Substitutions in a nanobody against a copper-binding protein from Erythrobacter aureus

Target, the copper-binding protein or one domain of it: MTNARRFSPIFVATVTPASIATGTAKNGNDYAKMQGATVQQDGKADKTMTVMAFGDQHAEVADHLIEGQPVDLAVQYDGGSLKVIGLPRAKAA

Starting nanobody and first template, numbered sequentially along the chain: QVQLQESGGGLVQAGGSLRLSCAASGSISSDHQDTWYRQAPGKQREWVATMEPDGSTIYASSVEGRFTLSRDNAKNTVYLQMNSLKPEDTAVYYCNLADEKGEYWGQGTQVTVSS

Predicted structure:
């Protein structure tokens, strides 16, 4: 019993896609669907989740998405999956 | 309820600086997230930067090294210091405050960077 119909926080996660499916929706927006992605966040246990990039956010990050290779993404929960909000600045190595 | 008031926008030459302010009033949770977005004409709203409740900050790659968030908790005000401004930074900048109870938006402040 929560009064928590609220926005989900924006955060940075390291996402390692297991598979990437791409396509173009009926409205012409391109997308990438990252199924089985490993999602790592400082101070939290790793998760396996679907991560979605649509439209302008997909266009921004598309060249960074490589199966099996980690990428930092700004993300937000969306109904049990993550949606891409943008490309965060690189962390120092 | 929370009300947000942006200020500090204006016209500036490329290479210049501006500081935007977002002052919050009302019943503000101590565990809130502050975000700046921007929207240029004909484009979708773009995420710029977020301050987490613990004060840590995350930034979009497009503003790396040029923009800095800070917060004055006594004044419930978040600042976006924008340096080395480029014409591509031209947009209406919106502040956003979100917590467990909801999400609140300012009305926006225009930033125009001329070459």
């Amino acid at each position: 019993m929560t009064n928590a119909r609220r926005f989900s926080p924006i955060f940075v996660a390291t996402v390692t896609p297991a598979s990437i499916a791409t396509g173009t929706a009926k409205n012409g927006n391109d997308y990438a669907k990252m199924q089985g992605a490993t999602v790592q966040q400082d101070g939290k246990a790793d998760k396996t989740m679907t991560v979605m990039a649509f439209g302008d956010q997909h266009a921004e990050v598309a060249d960074h998405l490589i199966e099996g290779q980690p990428v930092d993404l700004a993300v937000q929960y969306d109904g049990g999956s993550l949606k891409v909000i943008g490309l965060p600045r690189a962390k120092a190595a | 309820q929370v009300q947000l008031q942006e200020s500090g926008g204006g016209l500036v030459q490329a290479g210049g600086s501006l500081r935007l302010s977002c002052a919050a009033s009302g019943s503000i949770s101590s565990d809130h997230q502050d975000t700046w977005y921007r929207q240029a004409p004909g484009k979708q709203r773009e995420w710029v930067a977020t301050m987490e409740p613990d004060g840590s900050t995350i930034y979009a790659s497009s503003v790396e090294g040029r923009f800095t968030l800070s917060r004055d908790n006594a004044k419930n005000t978040v600042y976006l210091q924008m340096n080395s401004l480029k014409p591509e930074d031209t947009a209406v900048y919106y502040c956003n405050l979100a917590d467990e109870k909801g999400e609140y938006w300012g009305q926006g402040t225009q930033v125009t960077v001329s070459s």

All structures and changes in binding described here are computed predictions, not measurements.

1. Q33F, in CDR1, is expected to hurt binding badly. The nanobody's Gln33 rests against target Pro9 and hydrogen-bonds to the backbone of Ile10. With phenylalanine, the model cannot place the nanobody reliably. The ring is bulkier and cannot make that bond, and either could be the cause. The template stays as it is.

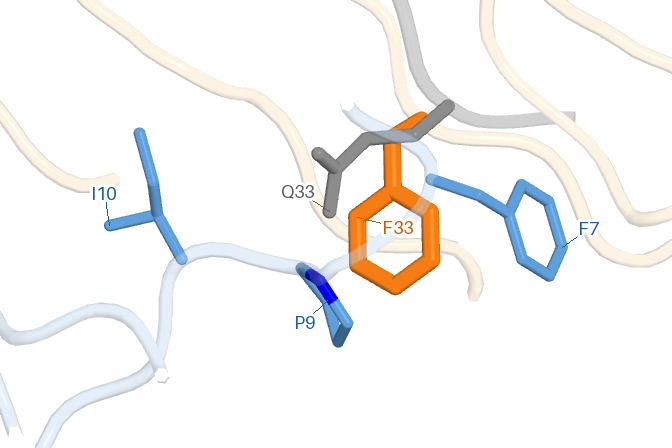
Q33F beside target Phe7, Pro9 and Ile10, with the old side chain in gray, the new one in orange and target residues in blue. In every panel, a dashed line is a polar contact in that particular model; the description keeps to bonds found in a majority of the models.

2. E52M in CDR2 and E100Q in CDR3 are together expected to make little difference. Met52, like the glutamate, only grazes target Ile10 and Phe11, while position 100 shifts its faint contact from target Arg6 to Arg5. The nanobody's Trp47 loses touch with Ile10. These peripheral charges seem to matter little, and neither substitution is kept.

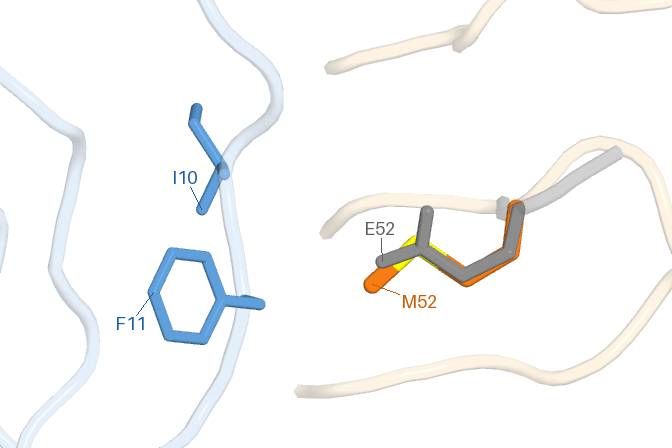
E52M with target Ile10 and Phe11.

3. A98N, in CDR3, is expected to help. Alanine simply lies against target Phe7, whereas asparagine preserves that contact and adds a hydrogen bond to the backbone of Ser8. A small amide probably suits this loop because it can reach exposed backbone without adding much bulk. This variant becomes the template.

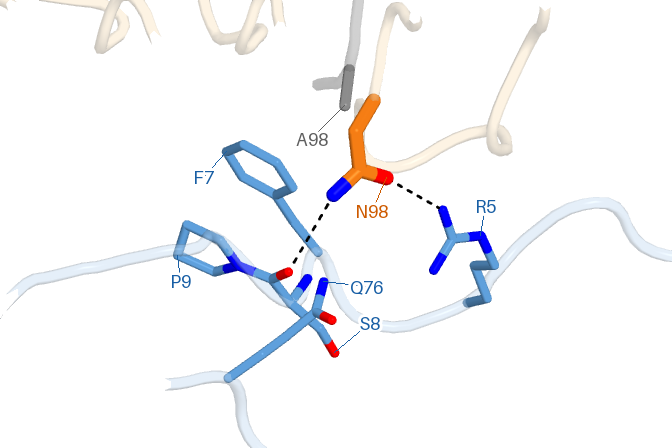
A98N among target Arg5, Phe7, Ser8, Pro9 and Gln76.

4. N98D is expected to hurt severely. Aspartate still meets target Phe7 and forms a salt bridge with Arg5, but the bond to Ser8 disappears, as does a backbone hydrogen bond from the nanobody's Gln44 to target Asp56. Although similar in shape to asparagine, charged aspartate cannot donate a hydrogen bond and is costlier to pull out of water, which may outweigh the salt bridge. Asn98 stays.

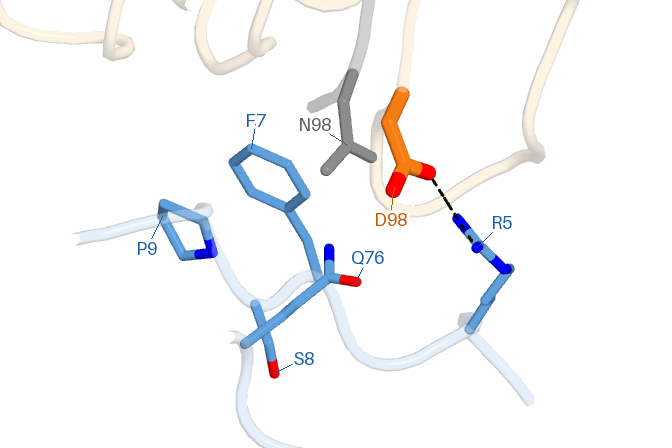
N98D among target Arg5, Phe7, Ser8, Pro9 and Gln76.

5. The CDR3 pair D99S and E100P is expected to help. Both acidic residues merely skim target Arg5 and Phe7. Now the backbone of Ser99 hydrogen-bonds to Arg5 and Pro100 settles against Phe7, although the nanobody's Gln33 loses contact with that ring. Proline offers a nonpolar surface and may steady the loop, but the credit cannot be divided. Both enter the template.

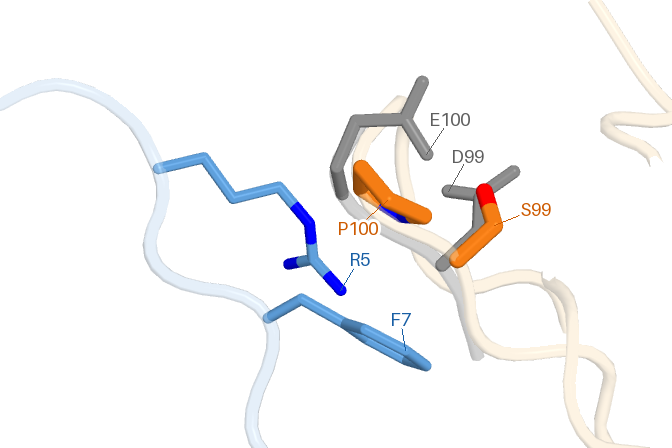
D99S and E100P with target Arg5 and Phe7.

6. With P100R and E103N, both in CDR3, binding is expected to stay about the same. Arg100 lies against target Phe7 as proline does, and position 103 stays on the fringe of Arg5. The nanobody loses hydrogen bonds from Asn98 and Ser99 to Arg5 and from Gln44 to Asp56, at surprisingly little cost. Proline is apparently not the only way to cover Phe7, but the template is unchanged.

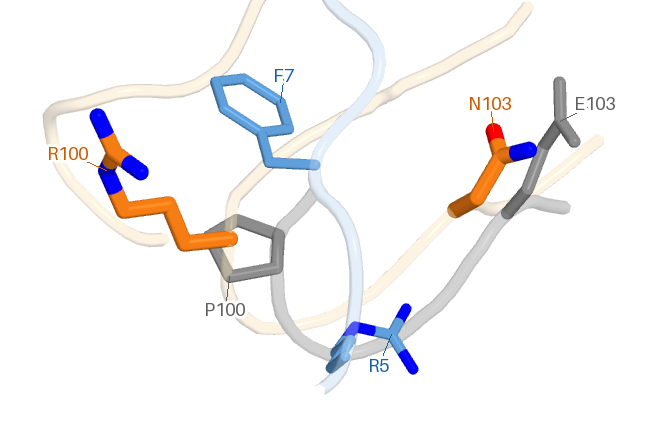
P100R and E103N with target Arg5 and Phe7.

7. T50I, in CDR2, is expected to hurt a great deal. Threonine makes only glancing contact with target Ile10, and the isoleucine variant yields no trustworthy model of the complex. A hydrophobic partner for Ile10 sounds reasonable, but there may be no room for it, or the hydroxyl may be needed. The substitution is dropped.

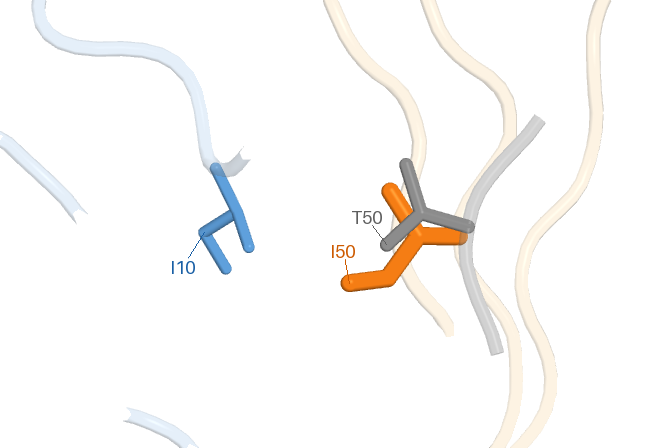
T50I next to target Ile10.

8. K101G, in CDR3, is expected to be neutral. Position 101 only brushes target Arg5 with either residue, so the lysine side chain seems to contribute little. The template keeps Lys101.

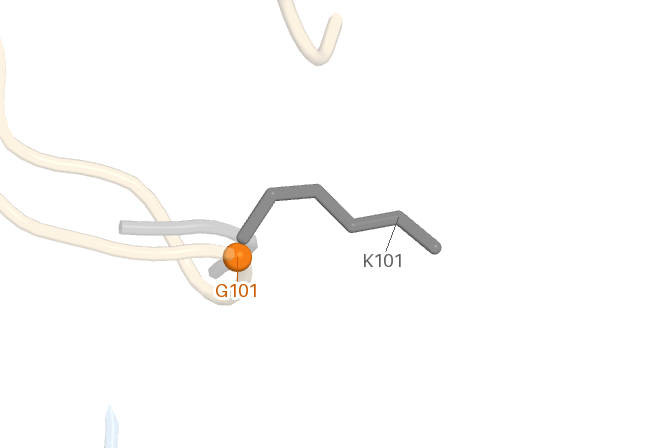
K101G, with no target residue near enough to be drawn.

9. P53V in CDR2, combined with K101G, is expected to help. Neither proline nor valine at 53 holds a lasting contact with the target, and Gly101 remains marginal, but the nanobody's Glu103 gains a salt bridge with target Arg5. Since K101G alone is neutral on the same template, the gain points to P53V or to the combination, perhaps through a change in loop shape. Both are carried forward.

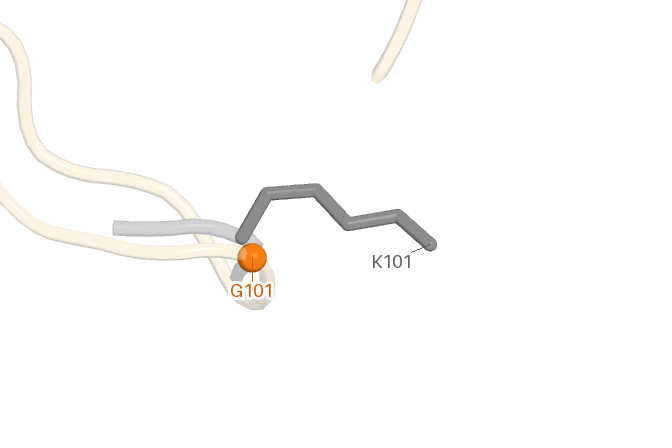
K101G, one of this variant's substitutions, with no target residue close enough to show.

10. A large loss of binding is expected from N98T with S99W, in CDR3. Thr98 retains the contact with target Phe7 but lacks asparagine's hydrogen bonds to Arg5 and Ser8. Trp99 gives up the backbone bond to Arg5 and hardly reaches Phe7. The nanobody's Glu103 also loses its salt bridge, while Trp47 regains Ile10. The lost polar contacts probably outweigh that gain, and the pair is discarded.

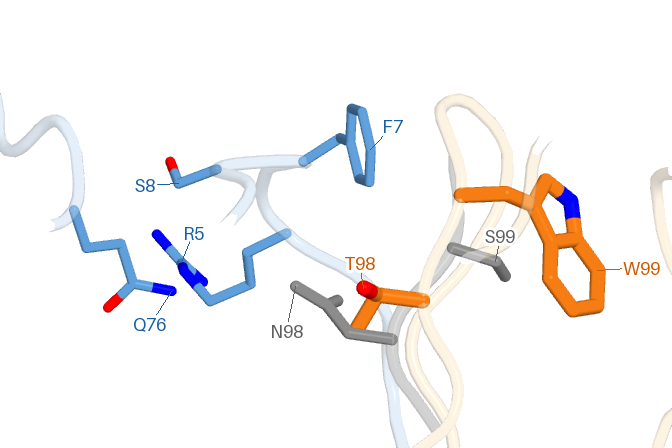
N98T and S99W with target Arg5, Phe7, Ser8 and Gln76.

11. S99W with G101D, also in CDR3, is expected to hurt. Trp99 again trades the backbone bond to target Arg5 for a faint touch on Phe7, and Asp101 has no stable partner. Target Ile10 gains contact with the nanobody's Trp47 but loses its packing with Gln33. Tryptophan at 99 is a suspect in both setbacks, though neither isolates it. The template stands.

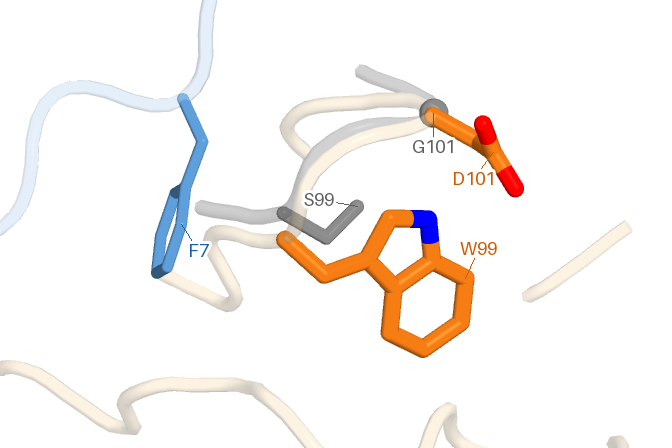
S99W and G101D with target Phe7.

12. I58P and Y59R, in CDR2, are expected to hurt heavily. In the template, Ile58 lies against target Val12, and Tyr59 rests on Arg89 while their backbones hydrogen-bond. The variant has no dependable binding position. Proline may distort the backbone next to that bond, and arginine would put a positive charge beside Arg89. Either could be responsible, and neither is kept.

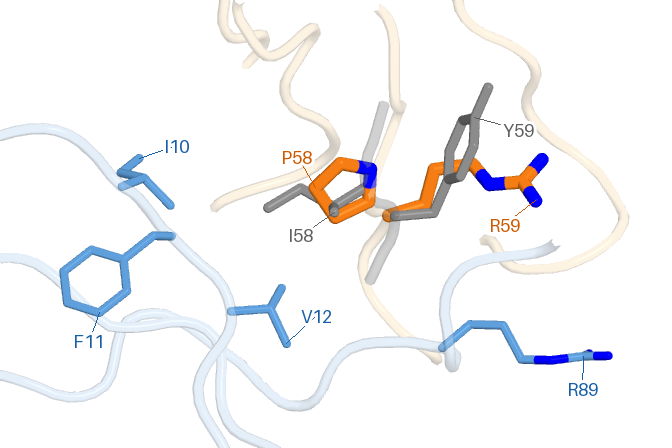
I58P and Y59R with target Ile10, Phe11, Val12 and Arg89.

13. E52Y, in CDR2, is expected to hurt. Glutamate scarcely meets target Ile10, whereas tyrosine hydrogen-bonds to its backbone. The contacts do not explain the loss, and they show that an added hydrogen bond is no guarantee of a gain. Glu52 remains.

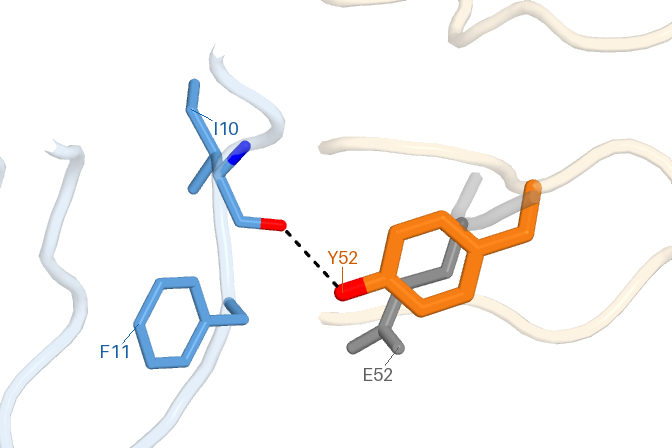
E52Y with target Ile10 and Phe11.

14. Together, Q33S in CDR1 and E103Y in CDR3 are expected to hurt sharply. In the template, Gln33 lies along target Pro9 and Ile10 and bonds to the Ile10 backbone, while Glu103 pairs with Arg5. The variant cannot be positioned with any certainty. Serine may be too short to stand in for glutamine, and tyrosine cannot form the salt bridge, so the cause is unresolved. Both are set aside.

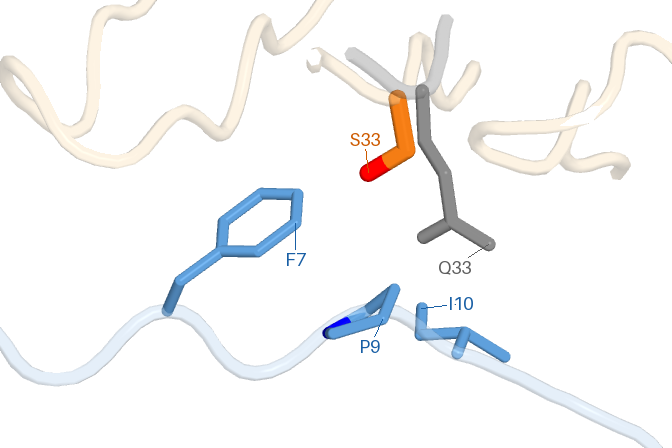
Q33S with target Phe7, Pro9 and Ile10.

15. Q33L is expected to hurt greatly, again leaving the placement of the nanobody uncertain. Leucine is close to glutamine in size and could in principle cover target Pro9 and Ile10, but it has no amide to bond with the backbone. Taken with Q33F, this suggests that position 33 needs its polar tip. Gln33 stays.

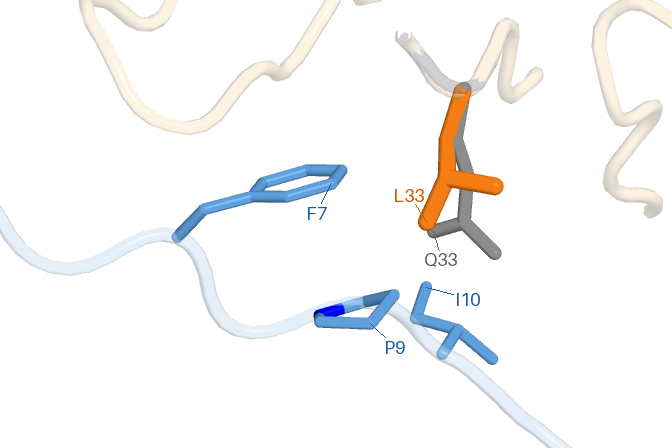
Q33L laid onto the template's pose, with target Phe7, Pro9 and Ile10.

16. N98V is expected to hurt. Valine keeps the contact with target Phe7 but cannot reproduce asparagine's hydrogen bonds to Arg5 and Ser8. The nanobody's Ser99 and Glu103 also let go of Arg5, which suggests that Asn98 helps arrange its CDR3 neighbors in this template. The variant is not adopted.

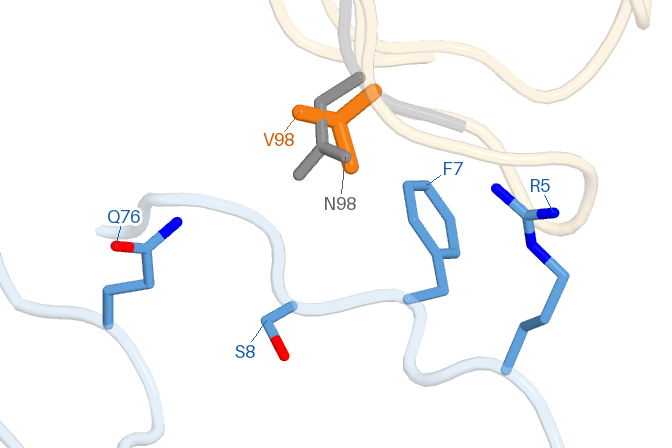
N98V with target Arg5, Phe7, Ser8 and Gln76.

17. N98F is likewise expected to hurt. The ring spreads across target Arg5, Arg6, Phe7 and Ser8, but asparagine's hydrogen bonds are gone, along with the bond from the nanobody's Ser99 to Arg5. Broader contact apparently does not replace well-placed polar groups here. The template retains Asn98.

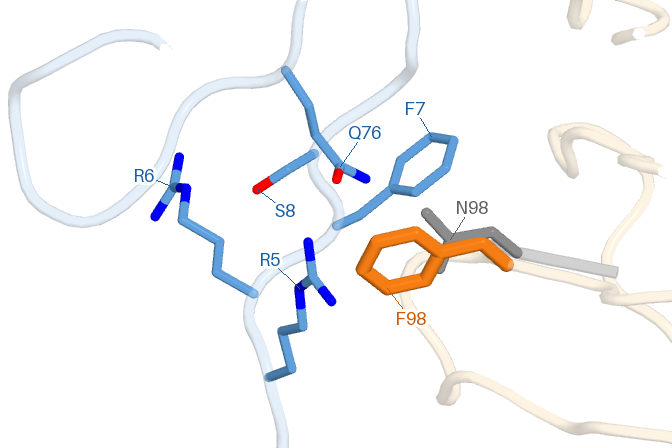
N98F with target Arg5, Arg6, Phe7, Ser8 and Gln76.

18. T50S, in CDR2, is expected to help. Serine touches target Ile10 as lightly as threonine does, but the nanobody's Trp47 and Ile58 now close in on Ile10, and Gln33 reaches Phe7. Removing a methyl group plausibly lets the surfaces sit closer, which also fits the result for the larger isoleucine. This variant becomes the template.

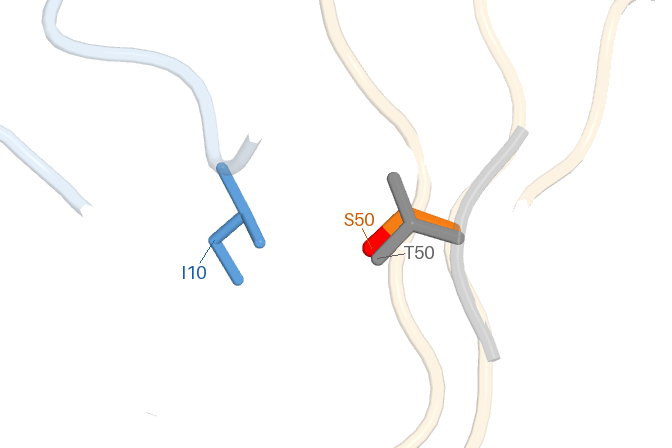
T50S next to target Ile10.

19. Q33N in CDR1 with N98I in CDR3 is expected to hurt substantially. Asn33 keeps target Pro9 and the bond to the Ile10 backbone, but no longer lies against Phe7 or Ile10. Ile98 meets Phe7, as asparagine does in this template. Elsewhere on the nanobody, Glu52 gains target Phe11 and Val53 gains Phe7, while Trp47 loses Ile10 and Gln44 loses its hydrogen bonds to Asp56. The nanobody may have shifted, though neither substitution can be singled out. Both are dropped.

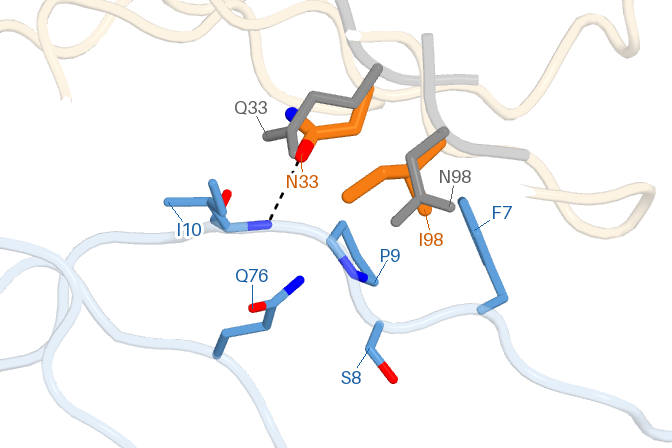
Q33N and N98I with target Phe7, Ser8, Pro9, Ile10 and Gln76.

The best design is variant 18, which carries T50S, P53V, A98N, D99S, E100P and K101G. Its interface is modelled with confidence, and it is expected to bind far better than the starting nanobody.

Final sequence: QVQLQESGGGLVQAGGSLRLSCAASGSISSDHQDTWYRQAPGKQREWVASMEVDGSTIYASSVEGRFTLSRDNAKNTVYLQMNSLKPEDTAVYYCNLNSPGGEYWGQGTQVTVSS

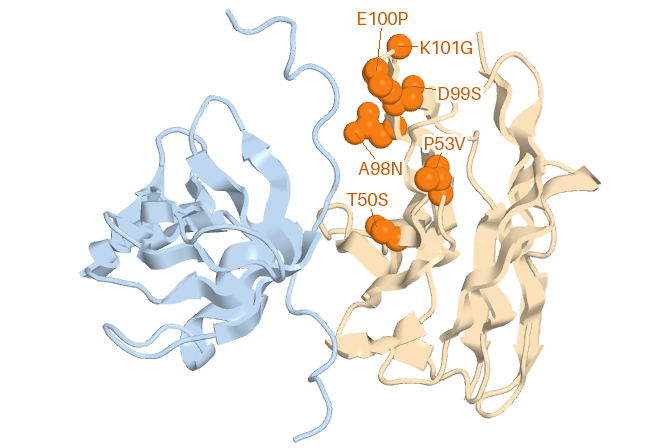
The final complex, with the target in pale blue, the nanobody in pale orange and side chains that differ from the start as orange spheres.

The predictions favor a close fit around the target loop from Phe7 to Ile10. At nanobody position 33 they favor glutamine, long enough to lie along that loop and able to bond to its backbone. Asp31, Asn98 and Pro100 also surround target Phe7. A small, neutral amide does best at 98, although its hydrogen bonds, like the CDR3 links to target Arg5, do not persist in the final model. Position 50 is best as a small serine, which seems to let the hydrophobic Trp47 and Ile58 reach target Ile10.

The rest of the predicted interface relies on residues present from the start. Trp47 also covers target Ala74, Ile85 and Pro88, and Ile58 covers Phe11 and Val12. The nanobody's Tyr59 and Ser61 make backbone hydrogen bonds with target Arg89 and Leu87, and its Gln44 bonds to Asp56 in a target helix.

The predictions argue against hydrophobic residues at 33 or 98, a negative charge at 98, extra bulk at 50 and tyrosine at 52. On the weaker evidence of paired substitutions, they also disfavor shortening residue 33, placing tryptophan at 99 and disturbing Ile58 and Tyr59. Overall, they favor modest changes that preserve bonds to the target's backbone and leave room for the existing hydrophobic contacts.